The site on this target, a MOSC domain-containing protein from Rhodobacterales, posed a problem of mixed chemistry. A loop presented an acid and bulky hydrophobic side chains, next to a helix bearing alanines, a proline and a lysine. A binder had to cover the greasy surface without leaving polar groups buried and unpaired. Nothing was tested at the bench: all structures and effects on binding came from a model.

Target sequence: MTASLARIFRHPVKSIGFEEIRNASLSEGRVLPFDRIWAISTMEARFDSPLSDWAPKRDFVRGAAAPGLMAVAAHTHDDGSIEFTHPELWHLRVDLDDPADQAKLIAWLKPLWPANRPAPRAVEKPGLALTDSREAFVSILSLDSLDDLSARSGKMLSPPRFRGNLWLRGMAPWAERDLVGRRLRIGTTAEIEIVEPITRCRATCASPETGTEDFNTLGALKEITGDTTFGLFGLVRRAGEIARDDAVEVLP

Starting minibinder, 66 residues: MSLKDRVLDLLANLEDPEQYIELAADYARYKPAFDALERGEEPAGGVTEEEMRALVERHLKKVHDQ

Predicted complex (target, then binder):
Amino acid sequence: MTASLARIFRHPVKSIGFEEIRNASLSEGRVLPFDRIWAISTMEARFDSPLSDWAPKRDFVRGAAAPGLMAVAAHTHDDGSIEFTHPELWHLRVDLDDPADQAKLIAWLKPLWPANRPAPRAVEKPGLALTDSREAFVSILSLDSLDDLSARSGKMLSPPRFRGNLWLRGMAPWAERDLVGRRLRIGTTAEIEIVEPITRCRATCASPETGTEDFNTLGALKEITGDTTFGLFGLVRRAGEIARDDAVEVLP
Amino acid sequence: MSLKDRVLDLLANLEDPEQYIELAADYARYKPAFDALERGEEPAGGVTEEEMRALVERHLKKVHDQ
């Protein structure tokens, strides 16, 4: 296989903001650095803030509940502050370790949040990634498959719609589905074991450019593949530096 | 520019957390009115353009008085 790592994304806050990056340091058994290290709890969360351990997605602000969140872009500055943008909101730059800035982010999100759902409560940072499962997955996706999905829909779909990490180029469309159980080397040393496909939810029906539901992503996936999966969960098995344009090799 | 643009510019530059939270809450509550005025339309629900201007001016005064 002659694929390459074409694009890399991280999502410092669960469900809120996508950030394209050029490189990352992978560590065995860990998510992509700075991926989902914060989340916003809701008033119905079943823990008292501050959160000190993993909690299920139902306790947090989620894109499936608020399509507008899908259009939030993020940029992390060298000083650790995060800059958020959205087509309908003002430009916001915050230090999420600062309680006053946490309150600013909570207030910033409210125009995007449905009034009939439990309100955002607090910024949480439990010291571990707030992934949808307790597993410290890194996601791997195919741009070739995204291009095929786009072509069939008559619409250009962009990577942030799927909130994935590592986007590969150079495979036949949908061939990545055959990688489950295989091990990938990215660059010279990093290795990821492909564990399972990713089941997608309604959040992927929202445009990352506008924050409105503009495509029946789940219906299209079901028609093409027979299920609603897109992309793969992997576990880092060997640490290493990865960068855009690195070669990707399927190991024996 | 539009009242919406003025509020968004103010929010982007407001450092005081209490003033920021108050203005952000008003923006969220009245976003449809700000959007309507930006399009050159009258806001729905009995809110007037003059009331929206007065709202924005009250926030500007608070920021200026600090």
């Amino acid at each position: 296989m002659t694929a390459s790592l074409a694009r890399i994304f991280r999502h410092p806050v669960k469900s809120i903001g996508f950030e394209e990056i050029r490189n990352a340091s992978l560590s065995e058994g860990r998510v992509l650095p700075f991926d989902r290290i914060w989340a916003i709890s809701t008033m119905e969360a079943r823990f008292d803030s501050p959160l000190s351990d993993w909690a299920p997605k139902r306790d947090f602000v989620r894109g499936a509940a608020a399509p507008g969140l899908m259009a939030v872009a993020a940029h992390t500055h060298d000083d650790g502050s995060i800059e958020f943008t959205h087509p309908e909101l003002w430009h916001l730059r915050v230090d999420l370790d600062d309680p006053a800035d946490q309150a600013k982010l909570i207030a910033w999100l409210k125009p995007l949040w449905p009034a009939n759902r439990p309100a955002p409560r607090a910024v949480e940072k439990p010291g571990l990634a707030l992934t949808d499962s307790r597993e410290a997955f890194v996601s791997i996706l195919s741009l070739d498959s995204l291009d095929d999905l786009s072509a069939r829909s008559g619409k250009m779909l962009s990577p942030p719609r799927f909130r994935g990490n590592l986007w590969l180029r150079g495979m036949a469309p949908w061939a990545e589905r055959d990688l489950v159980g295989r091990r990938l080397r990215i660059g010279t040393t990093a290795e990821i074991e492909i564990v399972e496909p990713i089941t997608r939810c309604r959040a992927t029906c929202a445009s990352p450019e506008t924050g409105t539901e503009d495509f029946n992503t789940l219906g299209a996936l079901k028609e093409i593949t027979g299920d609603t999966t897109f992309g793969l969960f992997g576990l880092v098995r060997r640490a290493g530096e990865i960068a855009r344009d690195d070669a990707v090799e399927v190991l024996p | 520019m539009s009242l919406k643009d003025r509020v968004l510019d103010l929010l982007a530059n407001l450092e005081d957390p209490e003033q920021y939270i108050e203005l952000a809450a008003d923006y969220a509550r009245y976003k449809p009115a700000f959007d309507a005025l930006e399009r050159g339309e009258e806001p729905a629900g009995g809110v007037t353009e003059e009331e929206m201007r007065a709202l924005v001016e009250r926030h500007l005064k608070k920021v200026h008085d600090q």

The binder's first two helices faced the target's E88 to L92 stretch and its helix running from A100 to P111. Each candidate was built on the running best and compared with it.

## Candidate 1: positions 11, 15, 20 and 24

The binder's mutations were L to G at position 11, E to L at 15, Y to D at 20 and A to V at 24. L11, Y20 and A24 had all rested against target W90, while E15 had a backbone hydrogen bond to target K104.

This combination came out behind in the prediction and had no reliable docking geometry. Lost packing around W90 was a plausible cause, but no single mutation could be blamed.

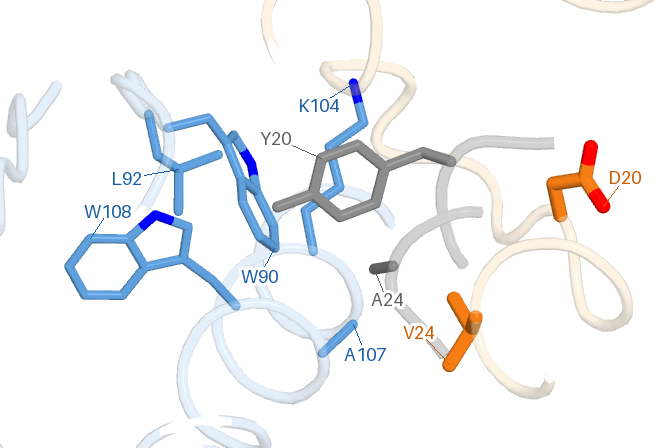
Y to D at 20 and A to V at 24, overlaid on the earlier pose near W90, L92, K104 and A107, with old side chains gray, new ones orange and target residues blue. These views use one predicted model apiece and draw its polar contacts as dashes; the text goes by what most predictions agree on, which may be fewer bonds.

## Candidate 2: position 60

L to R at position 60 changed a residue in the binder's third helix that had no lasting contact with the target.

The mutation was predicted to stabilize the complex greatly, and this became the running best. R60 made no lasting contact either, so the interface offered no explanation.

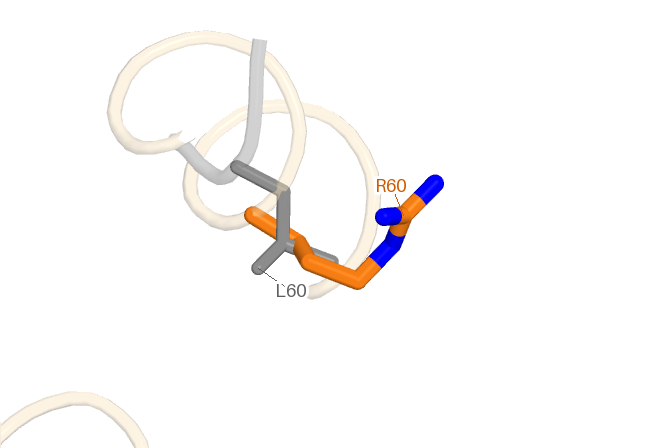
L to R at 60, with no target residue close enough to draw.

## Candidate 3: positions 11, 14, 24 and 31

This candidate combined L to M at position 11, L to Y at 14, A to V at 24 and K to F at 31. On the target, L11 and A24 had packed against W90, L14 had grazed K104, and K31 had formed a salt bridge with E88.

It came out far behind in the prediction, with no dependable placement. Crowding and the lost charge pair were both possible reasons.

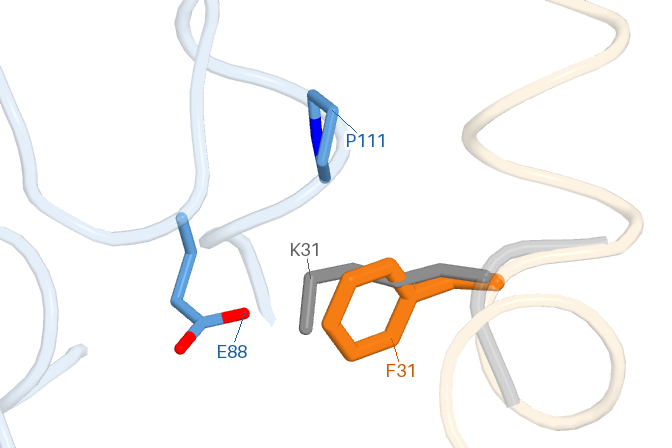
K to F at 31, overlaid on the earlier pose beside target E88 and P111.

## Candidate 4: position 44

A to P at position 44 altered a binder loop residue with no persistent target contact.

The prediction was essentially unchanged, and the mutation was not kept. Proline restricts the backbone, but here it also stayed clear of the target.

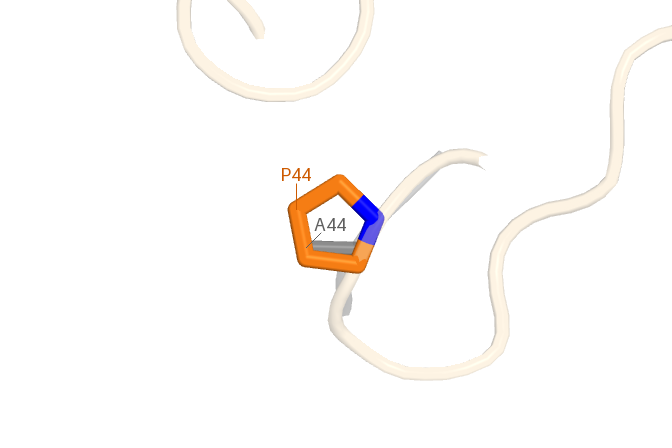
A to P at 44, with no target residue within drawing range.

## Candidate 5: position 20

Y to F at position 20 removed a hydroxyl from the binder's second helix. Y20 had packed against target W90, L92 and K104, and hydrogen-bonded to W90 and the K104 backbone.

A large destabilization of the complex was predicted. F20 kept the packing, and binder P17 gained contact with target A100, but the hydrogen bonds vanished. The hydroxyl probably satisfied polar groups that a bare ring left unpaired.

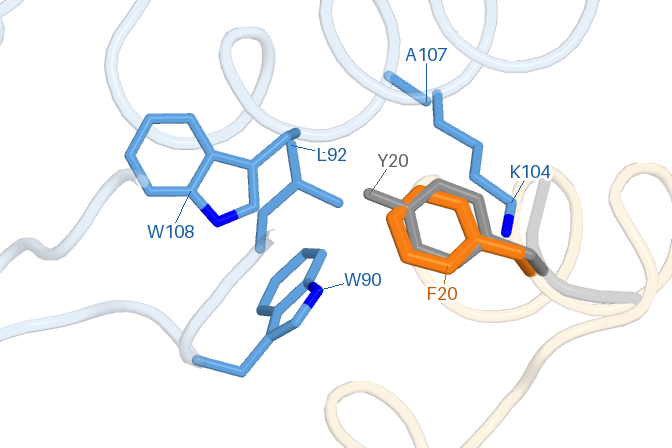
Y to F at 20, among target W90, L92, K104 and A107.

## Candidate 6: position 4

K to R at position 4 kept the positive charge of a first-helix residue that had paired with target E88.

The candidate fell far behind in the prediction, and its placement was uncertain. Arginine's broader, flatter tip may have fitted poorly, though the contacts could not establish this.

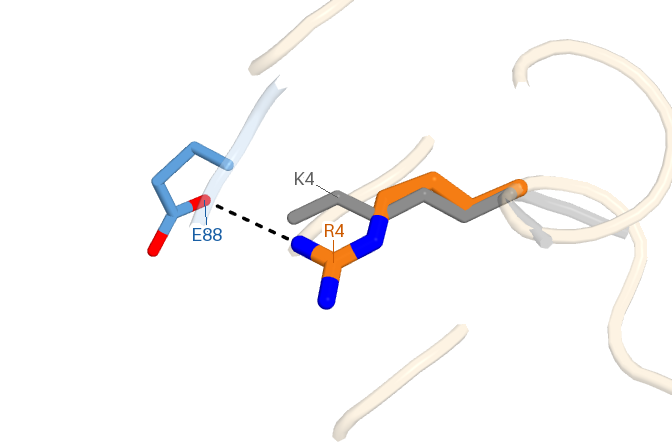
K to R at 4, beside target E88.

## Candidate 7: position 17

P to V at position 17 changed the start of the binder's second helix, where proline had only brushed target A100 and K104.

This was predicted to stabilize the complex and joined R60 in the running best. V17 packed against A100, and binder L14 gained a backbone hydrogen bond to K104. The branched side chain likely reached the small alanine more effectively.

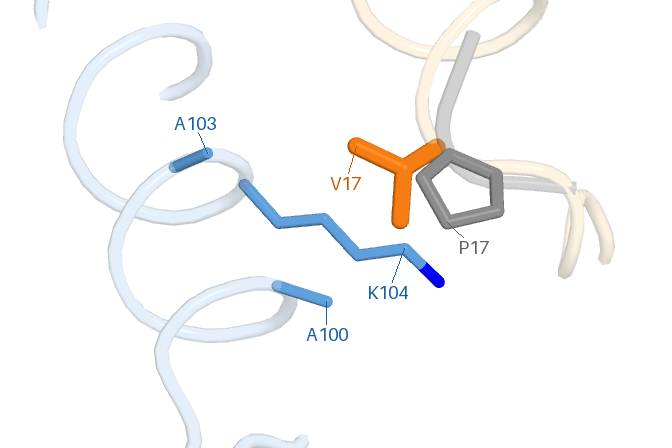
P to V at 17, near target A100, A103 and K104.

## Candidate 8: position 20

Y to F at position 20 was tried again, now alongside V17. Y20 had retained its hydrogen bonds and packing, and also touched target A107.

The candidate came out behind in the prediction, though less severely than before. F20 preserved the packing and binder A12 gained contact with target W90, but the hydrogen bonds were lost, again implicating the hydroxyl.

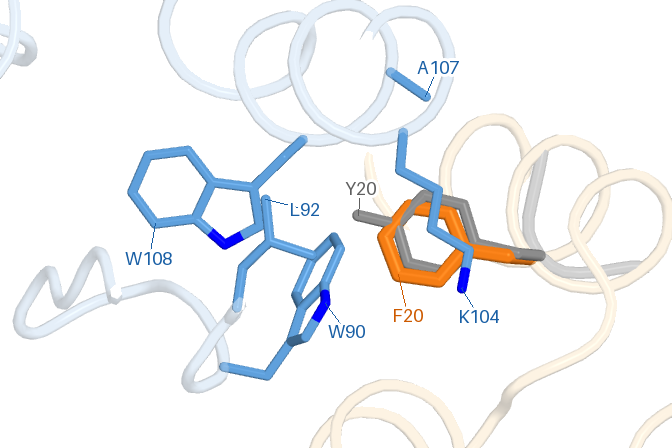
Y to F at 20, surrounded by target W90, L92, K104 and A107.

## Candidate 9: position 6

R to E at position 6 reversed a first-helix charge that had no steady partner on the target.

It drew about level in the prediction and was set aside. E6 found no partner either, which probably explained the tolerance.

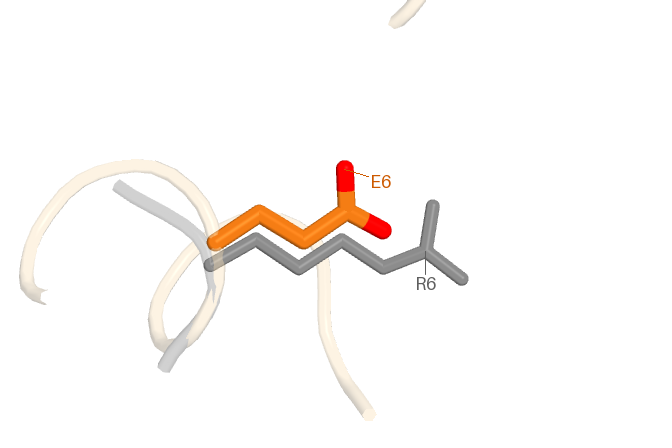
R to E at 6, with no target residue near enough to show.

## Candidate 10: positions 4, 11, 12 and 27

The mutations were K to E at position 4, L to H at 11, A to Y at 12 and Y to F at 27. K4 had paired with target E88, L11 had packed against W90, and A12 had skimmed W90 and H91. Y27 had contacted W90 and P111 and hydrogen-bonded to the E88 backbone.

Together they were predicted to destabilize the complex severely, and no convincing arrangement emerged. Repulsion between E4 and E88 may have contributed, but was not isolated.

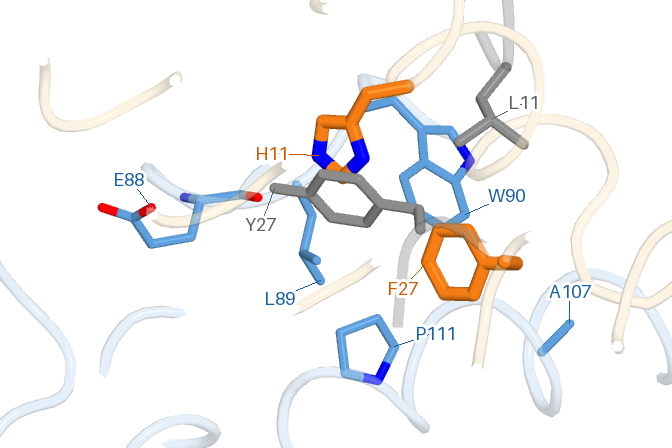
Y to F at 27 and L to H at 11, overlaid on the earlier pose near target E88, L89, W90 and P111.

## Candidate 11: position 14

L to D at position 14 changed a binder loop residue whose backbone had hydrogen-bonded to target K104.

In the prediction it came out far behind, without a trustworthy binding mode. A backbone bond needs no particular side chain, so the contacts did not explain this; leucine perhaps held the loop in shape.

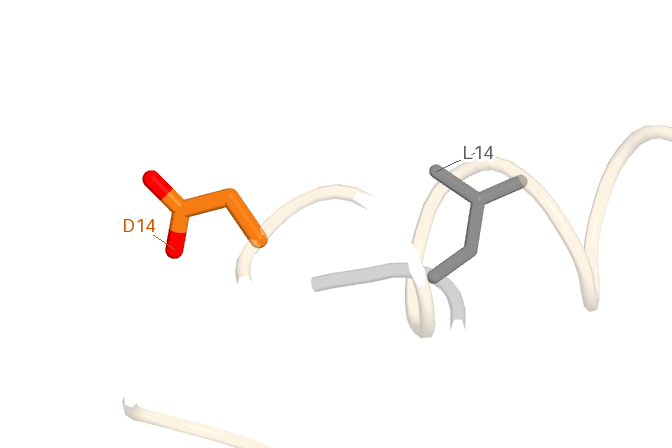
L to D at 14, overlaid on the earlier pose, with no target residue close enough to draw.

## Candidate 12: positions 11, 12, 20 and 24

L to I at position 11 accompanied A to D at 12, Y to D at 20 and A to D at 24. All the original residues had touched target W90, A12 only lightly.

The set was predicted to destabilize the complex greatly and could not be placed with confidence. Burying acids against a tryptophan would cost them their surrounding water, a likely penalty for the group.

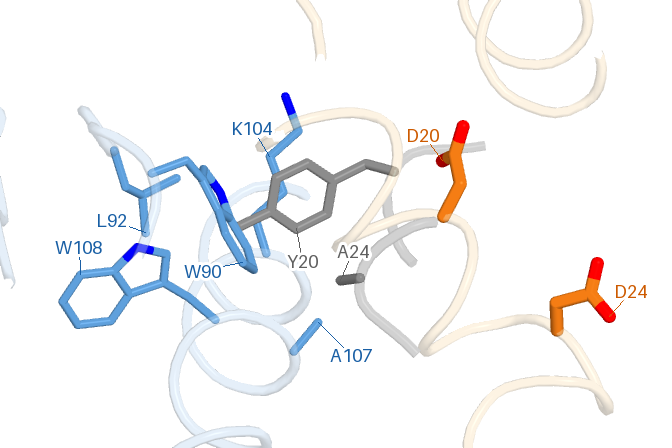
Y to D at 20 and A to D at 24, overlaid on the earlier pose near target W90, L92, K104 and A107.

## Candidate 13: position 8

L to Y at position 8 enlarged a first-helix residue that had packed against target L89 and W90.

The tyrosine came out behind in the prediction. It kept that packing and hydrogen-bonded to the E88 backbone, but binder Y27 lost its own bond there and its contact with P111, while A24 left A107. The new hydroxyl may have competed with Y27 and shifted the second helix.

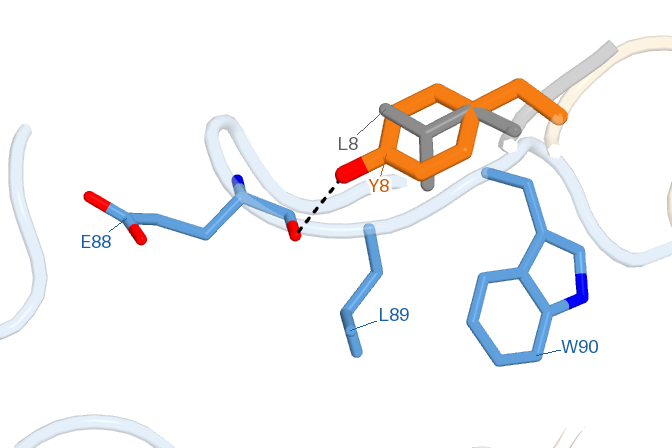
L to Y at 8, beside target E88, L89 and W90.

## Candidate 14: positions 8, 18, 21 and 44

This candidate carried L to F at position 8, E to A at 18, I to L at 21 and A to P at 44. L8 had lain against target L89 and W90, I21 had grazed A103 and A107, and E18 and A44 had no steady target contacts.

The combination was predicted to stabilize the complex and became the running best. F8 packed against E88, L89 and W90, L21 against A103, V17 additionally against K104, and K31 against P111. Y20 and A24 left A107, and Y27 lost its E88 hydrogen bond. Broader packing may have outweighed these losses, though no mutation could be credited alone.

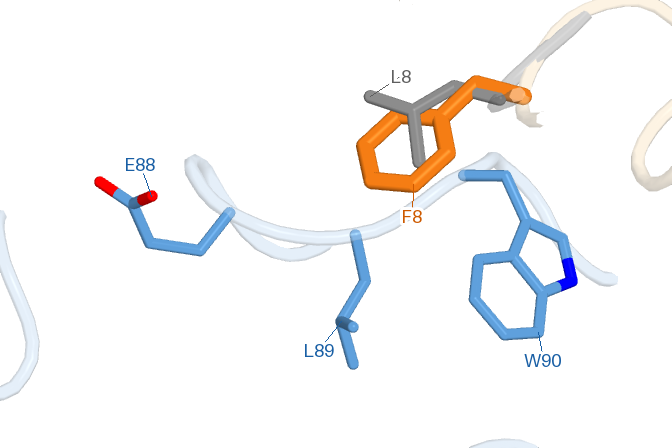
L to F at 8, against target E88, L89 and W90.

## Candidate 15: position 20

Y to K at position 20 replaced the residue that packed against target W90, L92 and K104 and hydrogen-bonded to W90 and K104.

Lysine trailed far behind in the prediction, with no reliable docking. It lacked both ring and hydroxyl, and its charge probably clashed with that of K104.

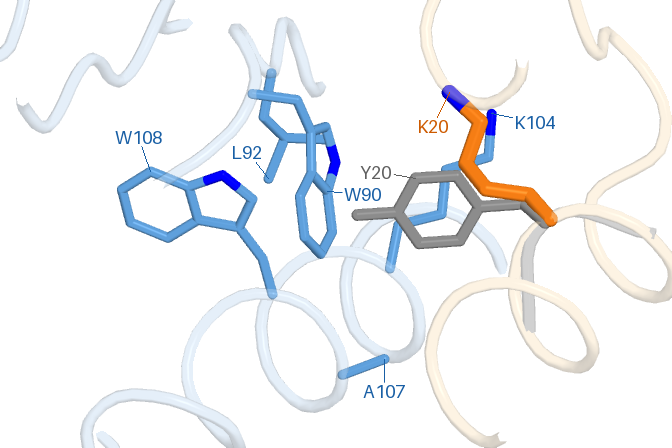
Y to K at 20, overlaid on the earlier pose among target W90, L92, K104 and A107.

## Candidate 16: position 11

L to G at position 11, this time alone, removed a side chain that had rested on target W90.

The complex was predicted to be strongly destabilized, and its geometry became uncertain. Glycine probably left W90 partly uncovered and loosened the first helix.

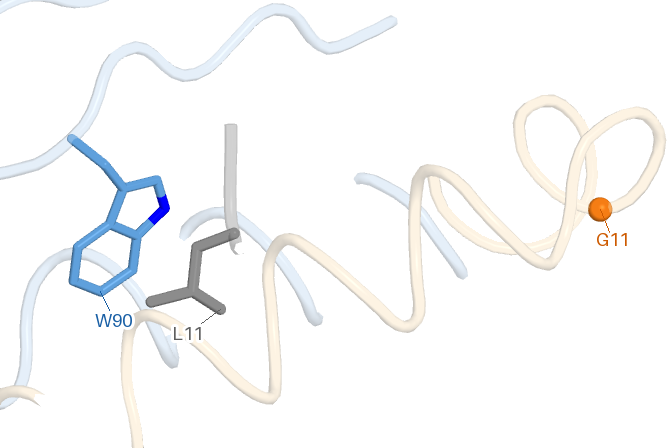
L to G at 11, overlaid on the earlier pose beside target W90.

## Candidate 17: position 31

K to F at position 31 changed a second-helix residue that by now packed against target P111 and no longer paired with E88.

It came out behind in the prediction. F31 made no lasting target contact, suggesting that the rigid ring could not follow lysine's flexible chain to P111.

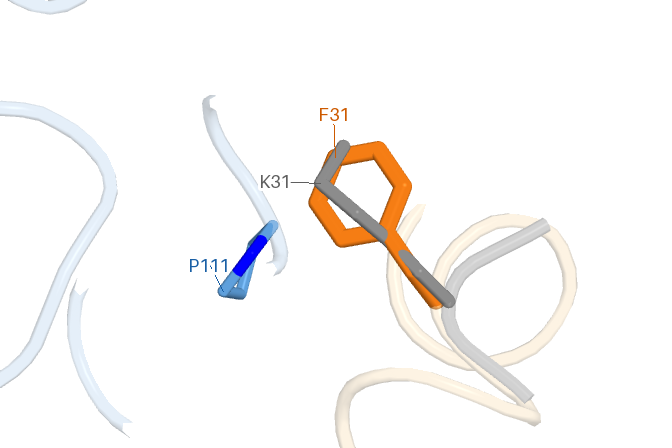
K to F at 31, near target P111.

## What the predictions favored

Candidate 14 was the best overall and came out far ahead of the start in the prediction. It carried F8, V17, A18, L21, P44 and R60.

Final sequence: MSLKDRVFDLLANLEDVAQYLELAADYARYKPAFDALERGEEPPGGVTEEEMRALVERHRKKVHDQ

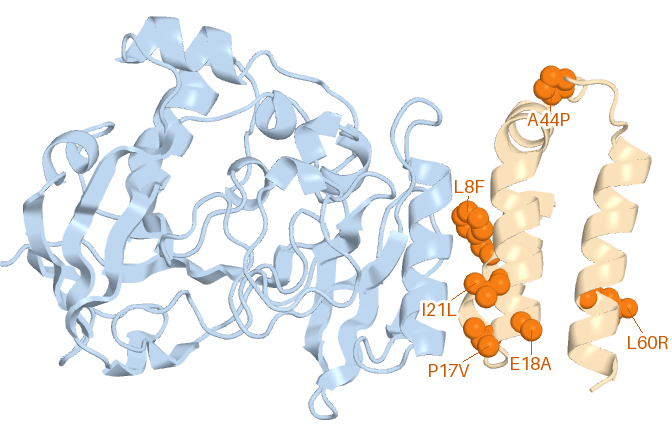
The final complex, with the target pale blue, the binder pale orange and side chains differing from the start as orange spheres.

The predictions favored surrounding target W90 with uncharged side chains: F8, L11, a small A24, and Y20 and Y27. Position 20 needed tyrosine's hydroxyl as well as its ring. Along the target helix, V17 and L21 covered A100 and A103, while the backbone at 14 and 15 held K104. Lysine was preferred at 4, opposite E88, and at 31, against P111. R60 was also favored, for reasons the contacts did not reveal.

The predictions argued against F or K at 20, G at 11, Y at 8, R at 4, D at 14 and F at 31. With less certainty, since the mutations came in groups, they also discouraged acids around W90.